Shaping a minibinder against an anti-sigma factor antagonist

Our target was an anti-sigma factor antagonist from Adhaeribacter, possibly a single domain of the protein.

The target sequence: MKIETEKLENISIVKLYGELDASNAVKVDQTLSLLISEKPSQIWIDGTQINYISSAGLGVFLSHLQTLAEEKIELLFFGLNTKIKHVFAILGLDTLIPIVHSREEAETYIAIQPNADLQEEPRKEA

The starting minibinder: SRRRFSFEKRIIEAMARLFRLFLPEFGENPEIGRELKEMLEKFEKPRREGDFEAIQRAFKKFLRFVLN

Structure prediction before any mutation:
Amino acid sequence: MKIETEKLENISIVKLYGELDASNAVKVDQTLSLLISEKPSQIWIDGTQINYISSAGLGVFLSHLQTLAEEKIELLFFGLNTKIKHVFAILGLDTLIPIVHSREEAETYIAIQPNADLQEEPRKEA
Amino acid sequence: SRRRFSFEKRIIEAMARLFRLFLPEFGENPEIGRELKEMLEKFEKPRREGDFEAIQRAFKKFLRFVLN
């Protein structure tokens, strides 16, 4: 499995290739820890080249969610195939992590809702 | 702070669901399967507010065990 990183202003983008399983999840974990320490505003996971994610691989992302929230770092995925999106939904991960279709949608999503984790109030009732 | 508490609870619930995915894969292994079942019991008991950090530490510890 190959990992590439890219910086776009205050956004760190991680592109993952192939199968994410127990044998390579440590490297993904280390990459995330490093990027979090740099305190970006956002981390995007480019999943367009991911063929498979094991339970252990999903656990790596899940294990960082509390730290990301504490540091006000938005995490999102884009480009996940339908099978992987379904696994996220079964686990309820899609309620914790925004999942969008493409890089273009990630750019649009964040531009509309910067730090949208603060969904504090519904609309006022008059 | 209430929304952060609700978010942490949802993380723990996702961890529990993930552990159930481990059960078919590792549940028959004598050491891993026992540890996995013990972790699932911790998620199923009523949780007090102070338990979230301890459960997340245990999750990270178990995850490292599985990754090796």

Every structure and effect described here came from a computed prediction, with no experiment to confirm it.

We began with L21->V, in the binder's first helix, where the leucine rested against target L91. The prediction was essentially unchanged, so the starting design remained the parent sequence, the one on which new mutations were made. Valine only grazed target S55 and L91, which suggested that close packing here was dispensable.

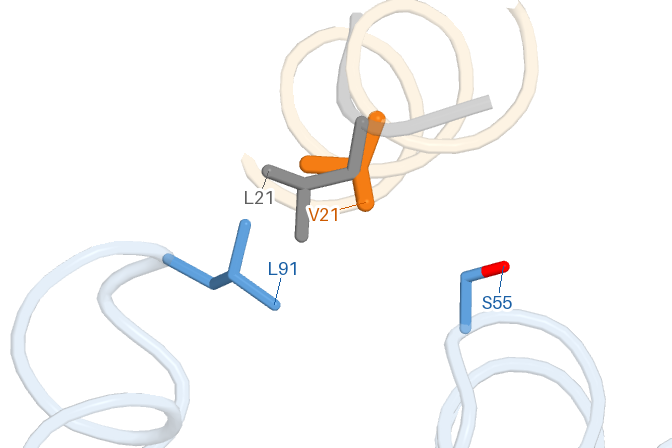
L21->V beside target S55 and L91, with the old side chain in gray, the new one in orange and target residues in blue. Dashes in these pictures mark polar contacts in a single prediction; the description keeps to bonds found in a majority of the models.

Round two combined F7->K + F22->H in the same helix. F7 lay against target A69 and L96, and F22 against target S55 and A56. The pair ranked level with the parent and was set aside. Lysine barely reached the old partners, while histidine hydrogen-bonded to S55. Binder R10 also lost its bond to the backbone of target T95, and binder L21 its packing on target L91. The new polar contact may have offset these losses.

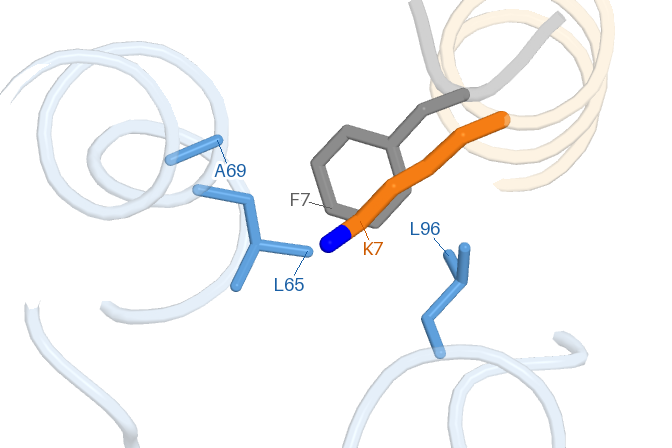
F7->K with target L65, A69 and L96.

Next came F59->M in the binder's third helix, where the ring covered target G59 and S63. This variant came out behind in the prediction, with no reliable pose to inspect. Glycine leaves a shallow hollow on a helix surface, and a flat ring probably filled it better than a flexible methionine could.

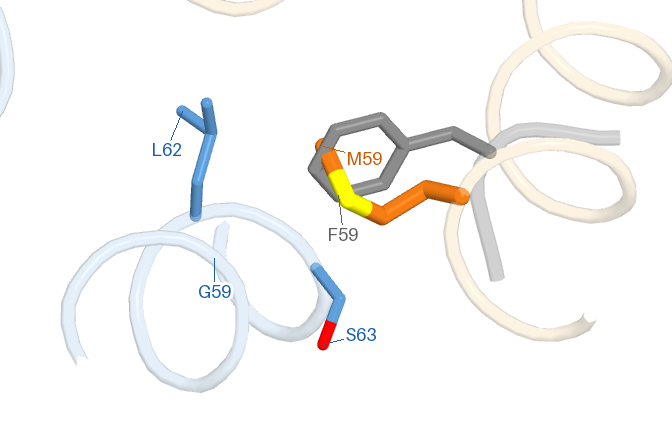
F59->M with target G59, L62 and S63.

Round four tried F59->K + K60->L, changing that same ring and a neighboring lysine that leaned on target S63. The predicted loss was large, and the binder could not be placed with confidence. Putting a charge over the glycine hollow was a plausible cause, although the second mutation may have contributed.

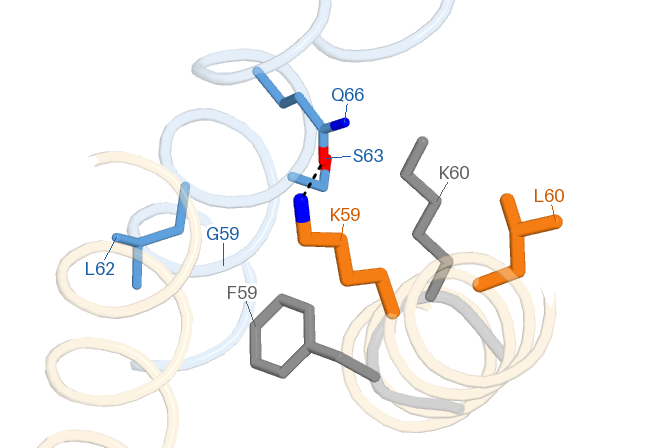
F59->K + K60->L with target G59, L62, S63 and Q66.

Back in the first helix, I11->L changed a residue packed against target L65 and L96. The modelled interaction got stronger, and this became the parent sequence. Leucine kept both partners, and binder F7 now reached L65 too. Isoleucine branches right beside the backbone, which suits a helix less well, so removing that branch may have helped the helix settle.

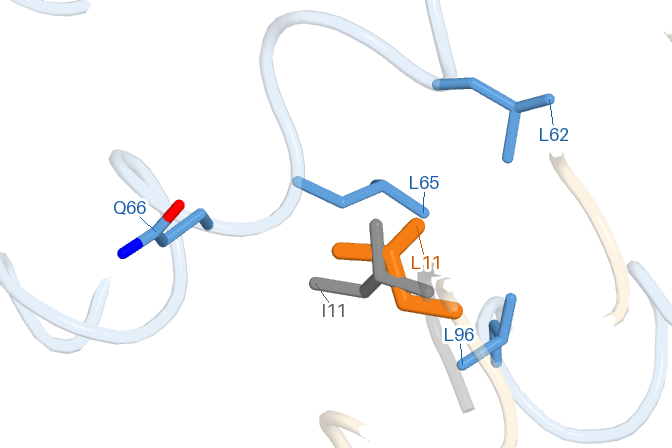
I11->L with target L62, L65, Q66 and L96.

In round six, R10->K replaced an arginine that hydrogen-bonded to the backbone of target T95 and lay along L96. The ranking held steady, and the parent stayed. Lysine packed against both residues without the bond, so that bond seemed to count for little.

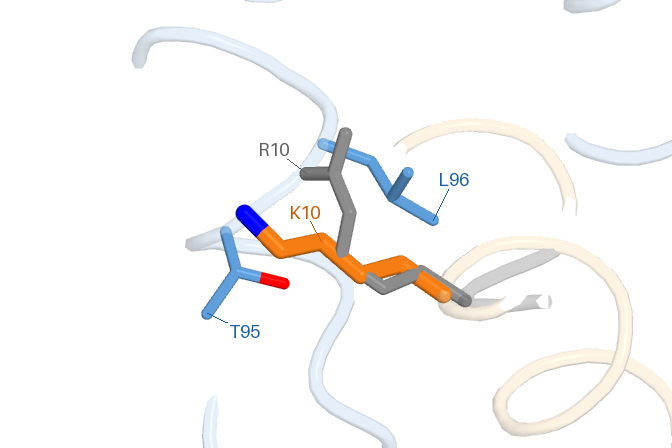
R10->K with target T95 and L96.

Then L18->V shortened a first-helix side chain that sat among target S55, L58 and L62. It came out about even and was not kept. Valine lost L58 but held the other two, so a smaller hydrophobic residue apparently sufficed.

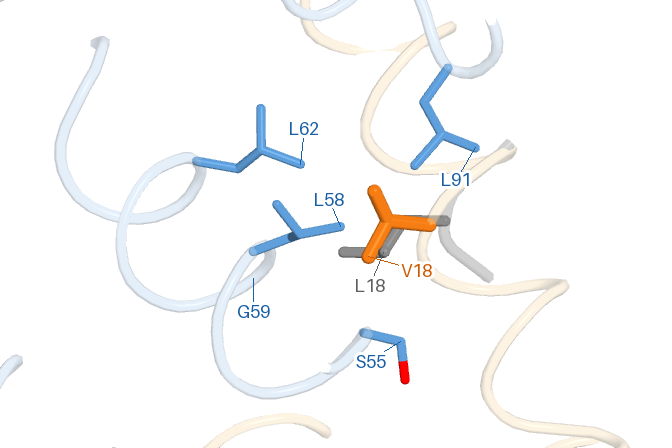
L18->V with target S55, L58, G59, L62 and L91.

Round eight took us to the end of the third helix with L67->T. The leucine had packed against target A22, A25 and V26. The variant ranked lower. Threonine hardly touched that patch, and binder L63 lost its contact with target V60. A short, polar side chain was probably a poor cover for this greasy surface.

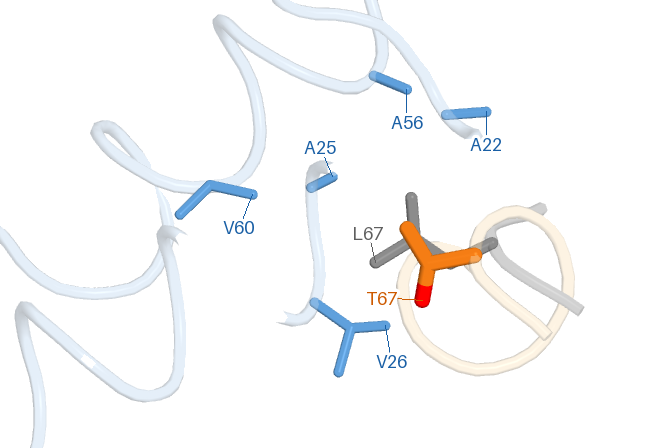
L67->T with target A22, A25, V26, A56 and V60.

R3->D reversed a charge near the binder's amino terminus, where the arginine in the current parent hydrogen-bonded to the backbone of target Q119. There was no appreciable predicted change, and the parent stood. Aspartate made no lasting contact, suggesting that this link to the target's tail was expendable.

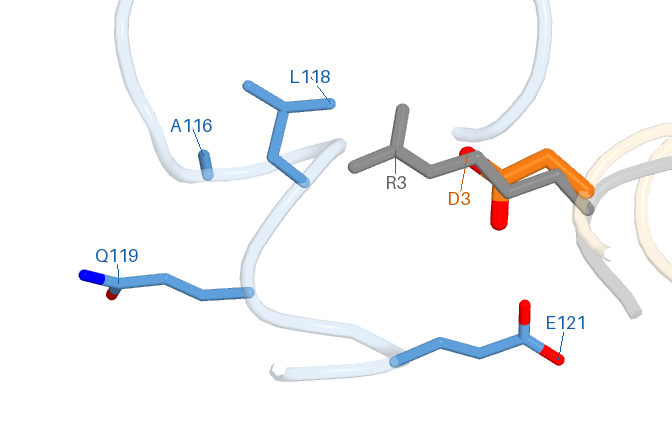
R3->D with target A116, L118, Q119 and E121.

Round ten paired R17->Y + E53->D. In the first helix, R17 packed on target L91 and hydrogen-bonded to its backbone, while E53, in the third, had no stable partner. The pair came out far behind in the prediction and gave no dependable pose. Suspicion fell on the loss of arginine, which can reach a backbone carbonyl while laying its chain against a leucine, but this round could not separate the mutations.

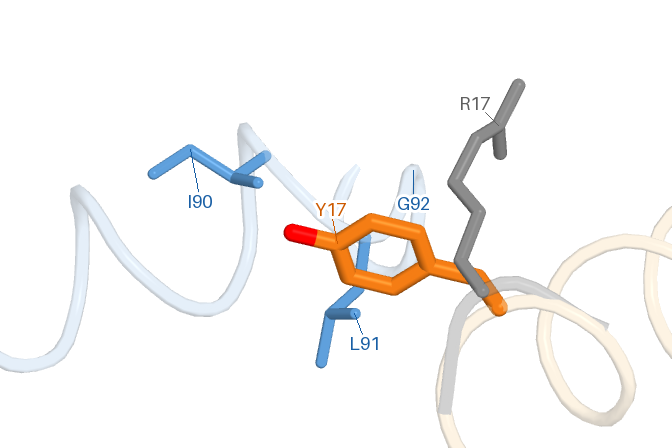
R17->Y laid onto the earlier design's pose, with target I90, L91 and G92.

The following round used R10->K + E53->D, again changing the arginine on target T95 and L96 and the unengaged glutamate. It ranked alongside the parent, which was retained. Lysine packed as it had before, and aspartate brushed target Q66. Since E53->D was tolerated here, R17->Y became the likelier cause of the previous loss.

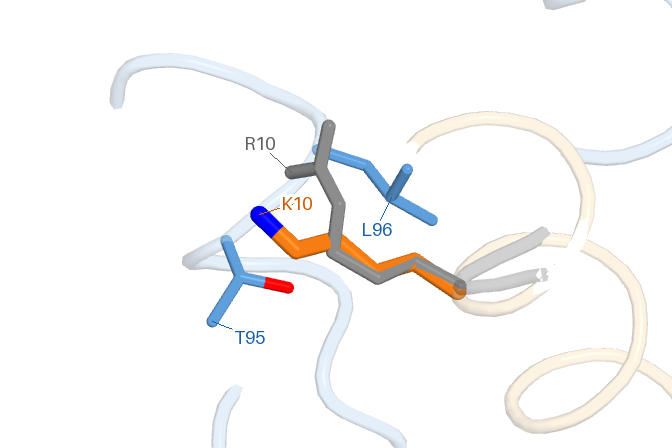
R10->K with target T95 and L96.

In round twelve, L11->A trimmed the leucine lying against target L65 and L96. The modelled interaction was about as strong as before, and leucine stayed. Alanine touched only L96, and binder F7 and R10 lost packing. Elsewhere, binder F26 gained target A22 and A56, and binder Q56 bonded to the backbone of target L62, perhaps compensating. Alanine also favors helices, so the earlier gain may have owed more to removing isoleucine than to leucine's bulk.

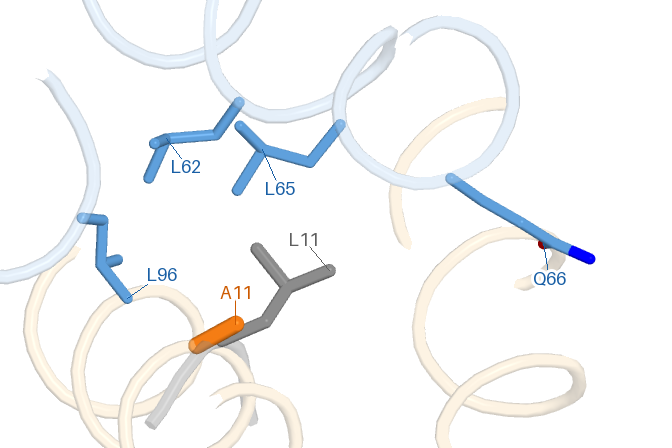
L11->A with target L62, L65, Q66 and L96.

Round thirteen was F22->H + F52->N. Binder F22 sat on target S55 and A56, and F52, in the third helix, on target Q66. The result was a large predicted loss. Histidine touched A56 and hydrogen-bonded to its backbone and to S55, but asparagine scarcely met Q66. Binder L18 came away from target L58 and L62, and binder L67 from target V26. Because F22->H had been tolerated in another pairing, losing the F52 ring looked the more likely problem.

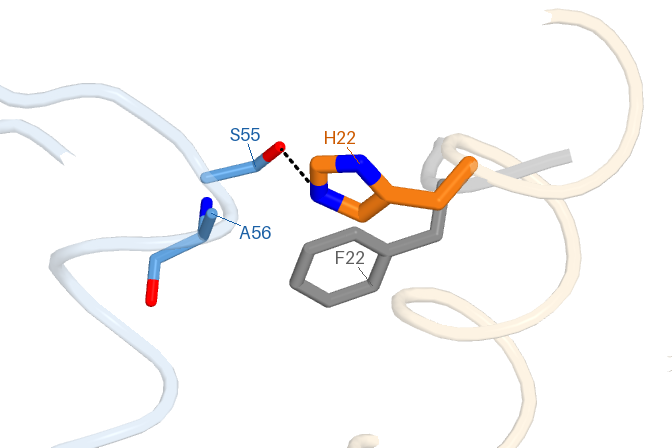
F22->H with target S55 and A56.

We then came to M15->Q, at a first-helix methionine that only skimmed target L62 in the current parent. It came out ahead in the prediction and became the new parent sequence. Glutamine touched L62 just as lightly, but binder E53 gained a hydrogen bond to target Q66, while also approaching the like charge of target E70. A small shift in the binder's seating may have helped, though the contacts at position 15 did not explain the gain.

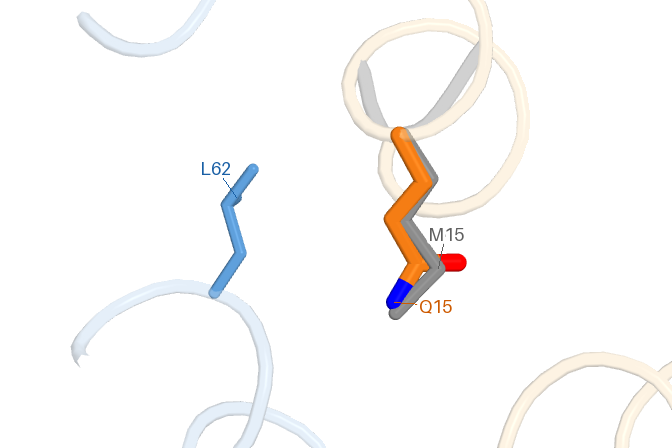
M15->Q with target L62.

Round fifteen introduced R17->W + L63->W. Binder R17 held target L91, and binder L63, in the third helix, fitted against target G59 and V60. The variant ranked far lower, and its pose changed. W17 now lay against target L62, L93 and E121. W63 hydrogen-bonded to target Y52 and the backbone of I53, and packed among S54, S55, L58, V87 and L91. One or both rings probably could not fit the original arrangement, and the many new contacts did not make up for leaving it.

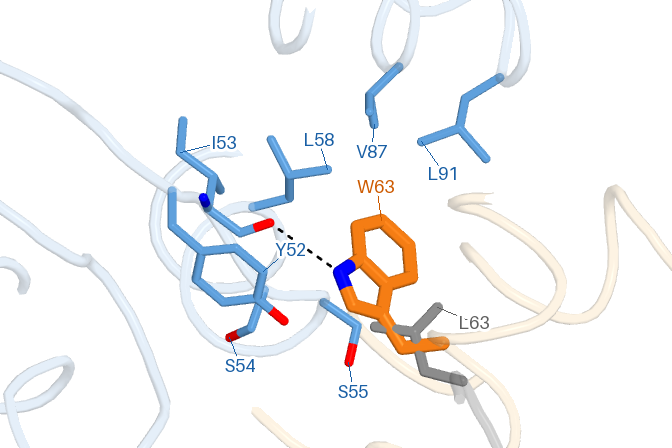
L63->W with the old binder laid onto the new pose, showing target Y52, I53, S54, S55, L58, V87 and L91.

F52->S + F59->Y altered two third-helix rings, the first resting on target Q66 and the second on target G59, L62 and S63. The modelled interaction got much weaker. Tyrosine kept its packing and added a hydrogen bond to the G59 backbone, but serine barely reached Q66, and binder E53 lost its bond to that residue. Once again a large loss accompanied a small polar residue at position 52, although the cost of burying tyrosine's hydroxyl could not be excluded.

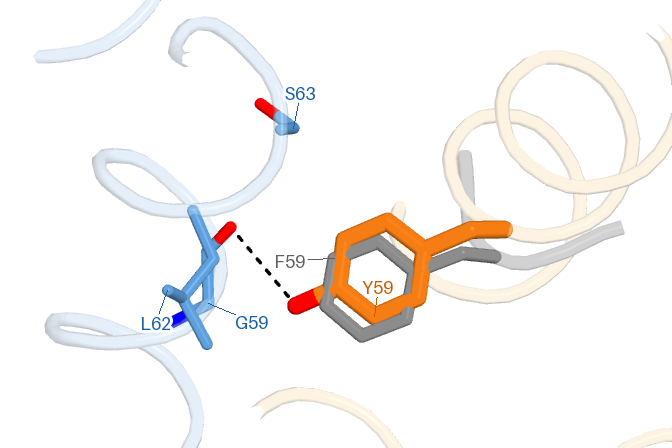
F59->Y with target G59, L62 and S63.

Round seventeen made F5->R + K61->G, in the first and third helices, where neither residue had steady contact with the target. This brought a predicted gain, and both mutations entered the parent sequence. The new residues also stayed clear of the target, while binder A14 picked up packing on target L62. The effect was presumably indirect, and neither mutation could be credited alone.

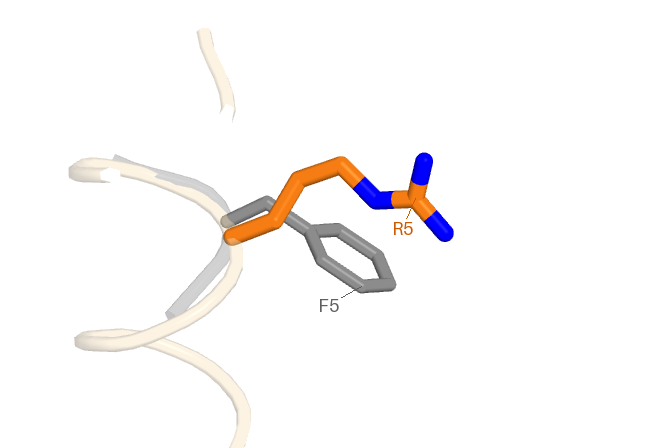
F5->R, with no target residue near enough to draw.

Next, E53->D was tried by itself. The glutamate now hydrogen-bonded to target Q66 and sat close to the negative charge of target E70. The ranking hardly moved, so glutamate remained. Aspartate kept the bond and avoided the close approach to E70, which suggested that this repulsion had cost little.

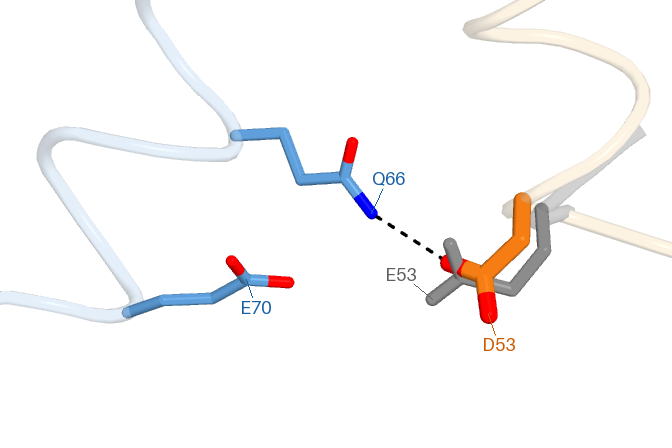
E53->D with target Q66 and E70.

Round nineteen combined E28->G + F62->A, one in a binder loop and the other in the third helix, neither with a consistent target partner. The pair ranked higher and was carried forward. Neither new residue engaged the target, but binder F26 gained target A22 and A56, and binder L63 also reached A56. Meanwhile, binder A14 left target L62, and binder Q56 stopped packing on target Q66. A more flexible loop or a slimmer side chain may have let the helices reseat, but the two were not tested apart.

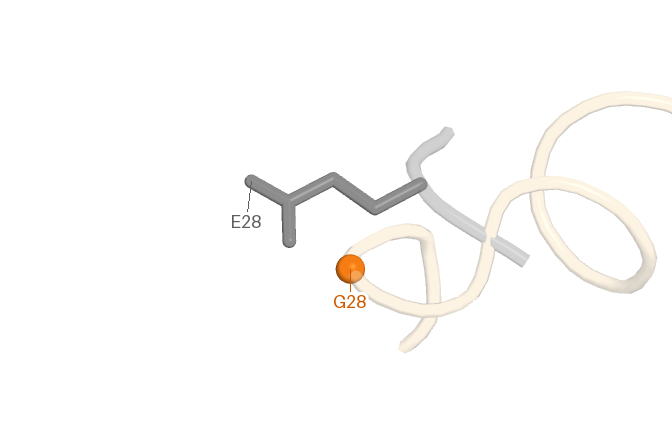
E28->G, with no target residue close enough to be shown.

That variant was the best overall. It carried F5->R + I11->L + M15->Q + E28->G + K61->G + F62->A, ranked far higher than the start, and had a confidently predicted interface.

Its sequence: SRRRRSFEKRLIEAQARLFRLFLPEFGGNPEIGRELKEMLEKFEKPRREGDFEAIQRAFKGALRFVLN

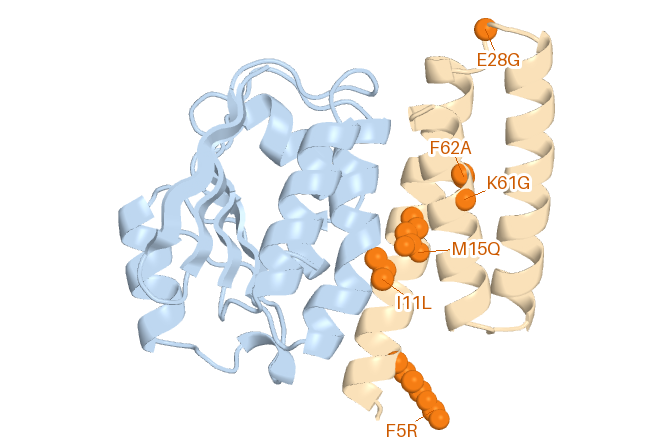
The final complex, with the target in pale blue, the binder in pale orange and side chains that differ from the start as orange spheres.

So what did this target want? The predictions favored a largely hydrophobic face built from two binder helices. On the third helix, that meant phenylalanine at 59 over target G59, L62 and S63, and leucine at 67 against target A22 and V26. Leucine at 63 over target A56, G59 and V60, and phenylalanine at 52 on target Q66, also looked worth keeping, though both were changed only in pairs.

On the first helix, the predictions favored leucine over isoleucine at 11, against target L65 and L96, glutamine over methionine at 15, and probably arginine at 17 for the backbone of target L91. Binder positions 3, 7, 10, 18 and 21 tolerated the substitutions tried, as did 53 on the third helix, and several kept mutations lay outside the contact surface.

The predictions argued against a flexible or charged side chain at binder position 59 and a short polar one at 67. Less certainly, they disfavored small polar residues at 52 and bulky aromatics at 17 or 63. New hydrogen bonds did not rescue variants that gave up this packing.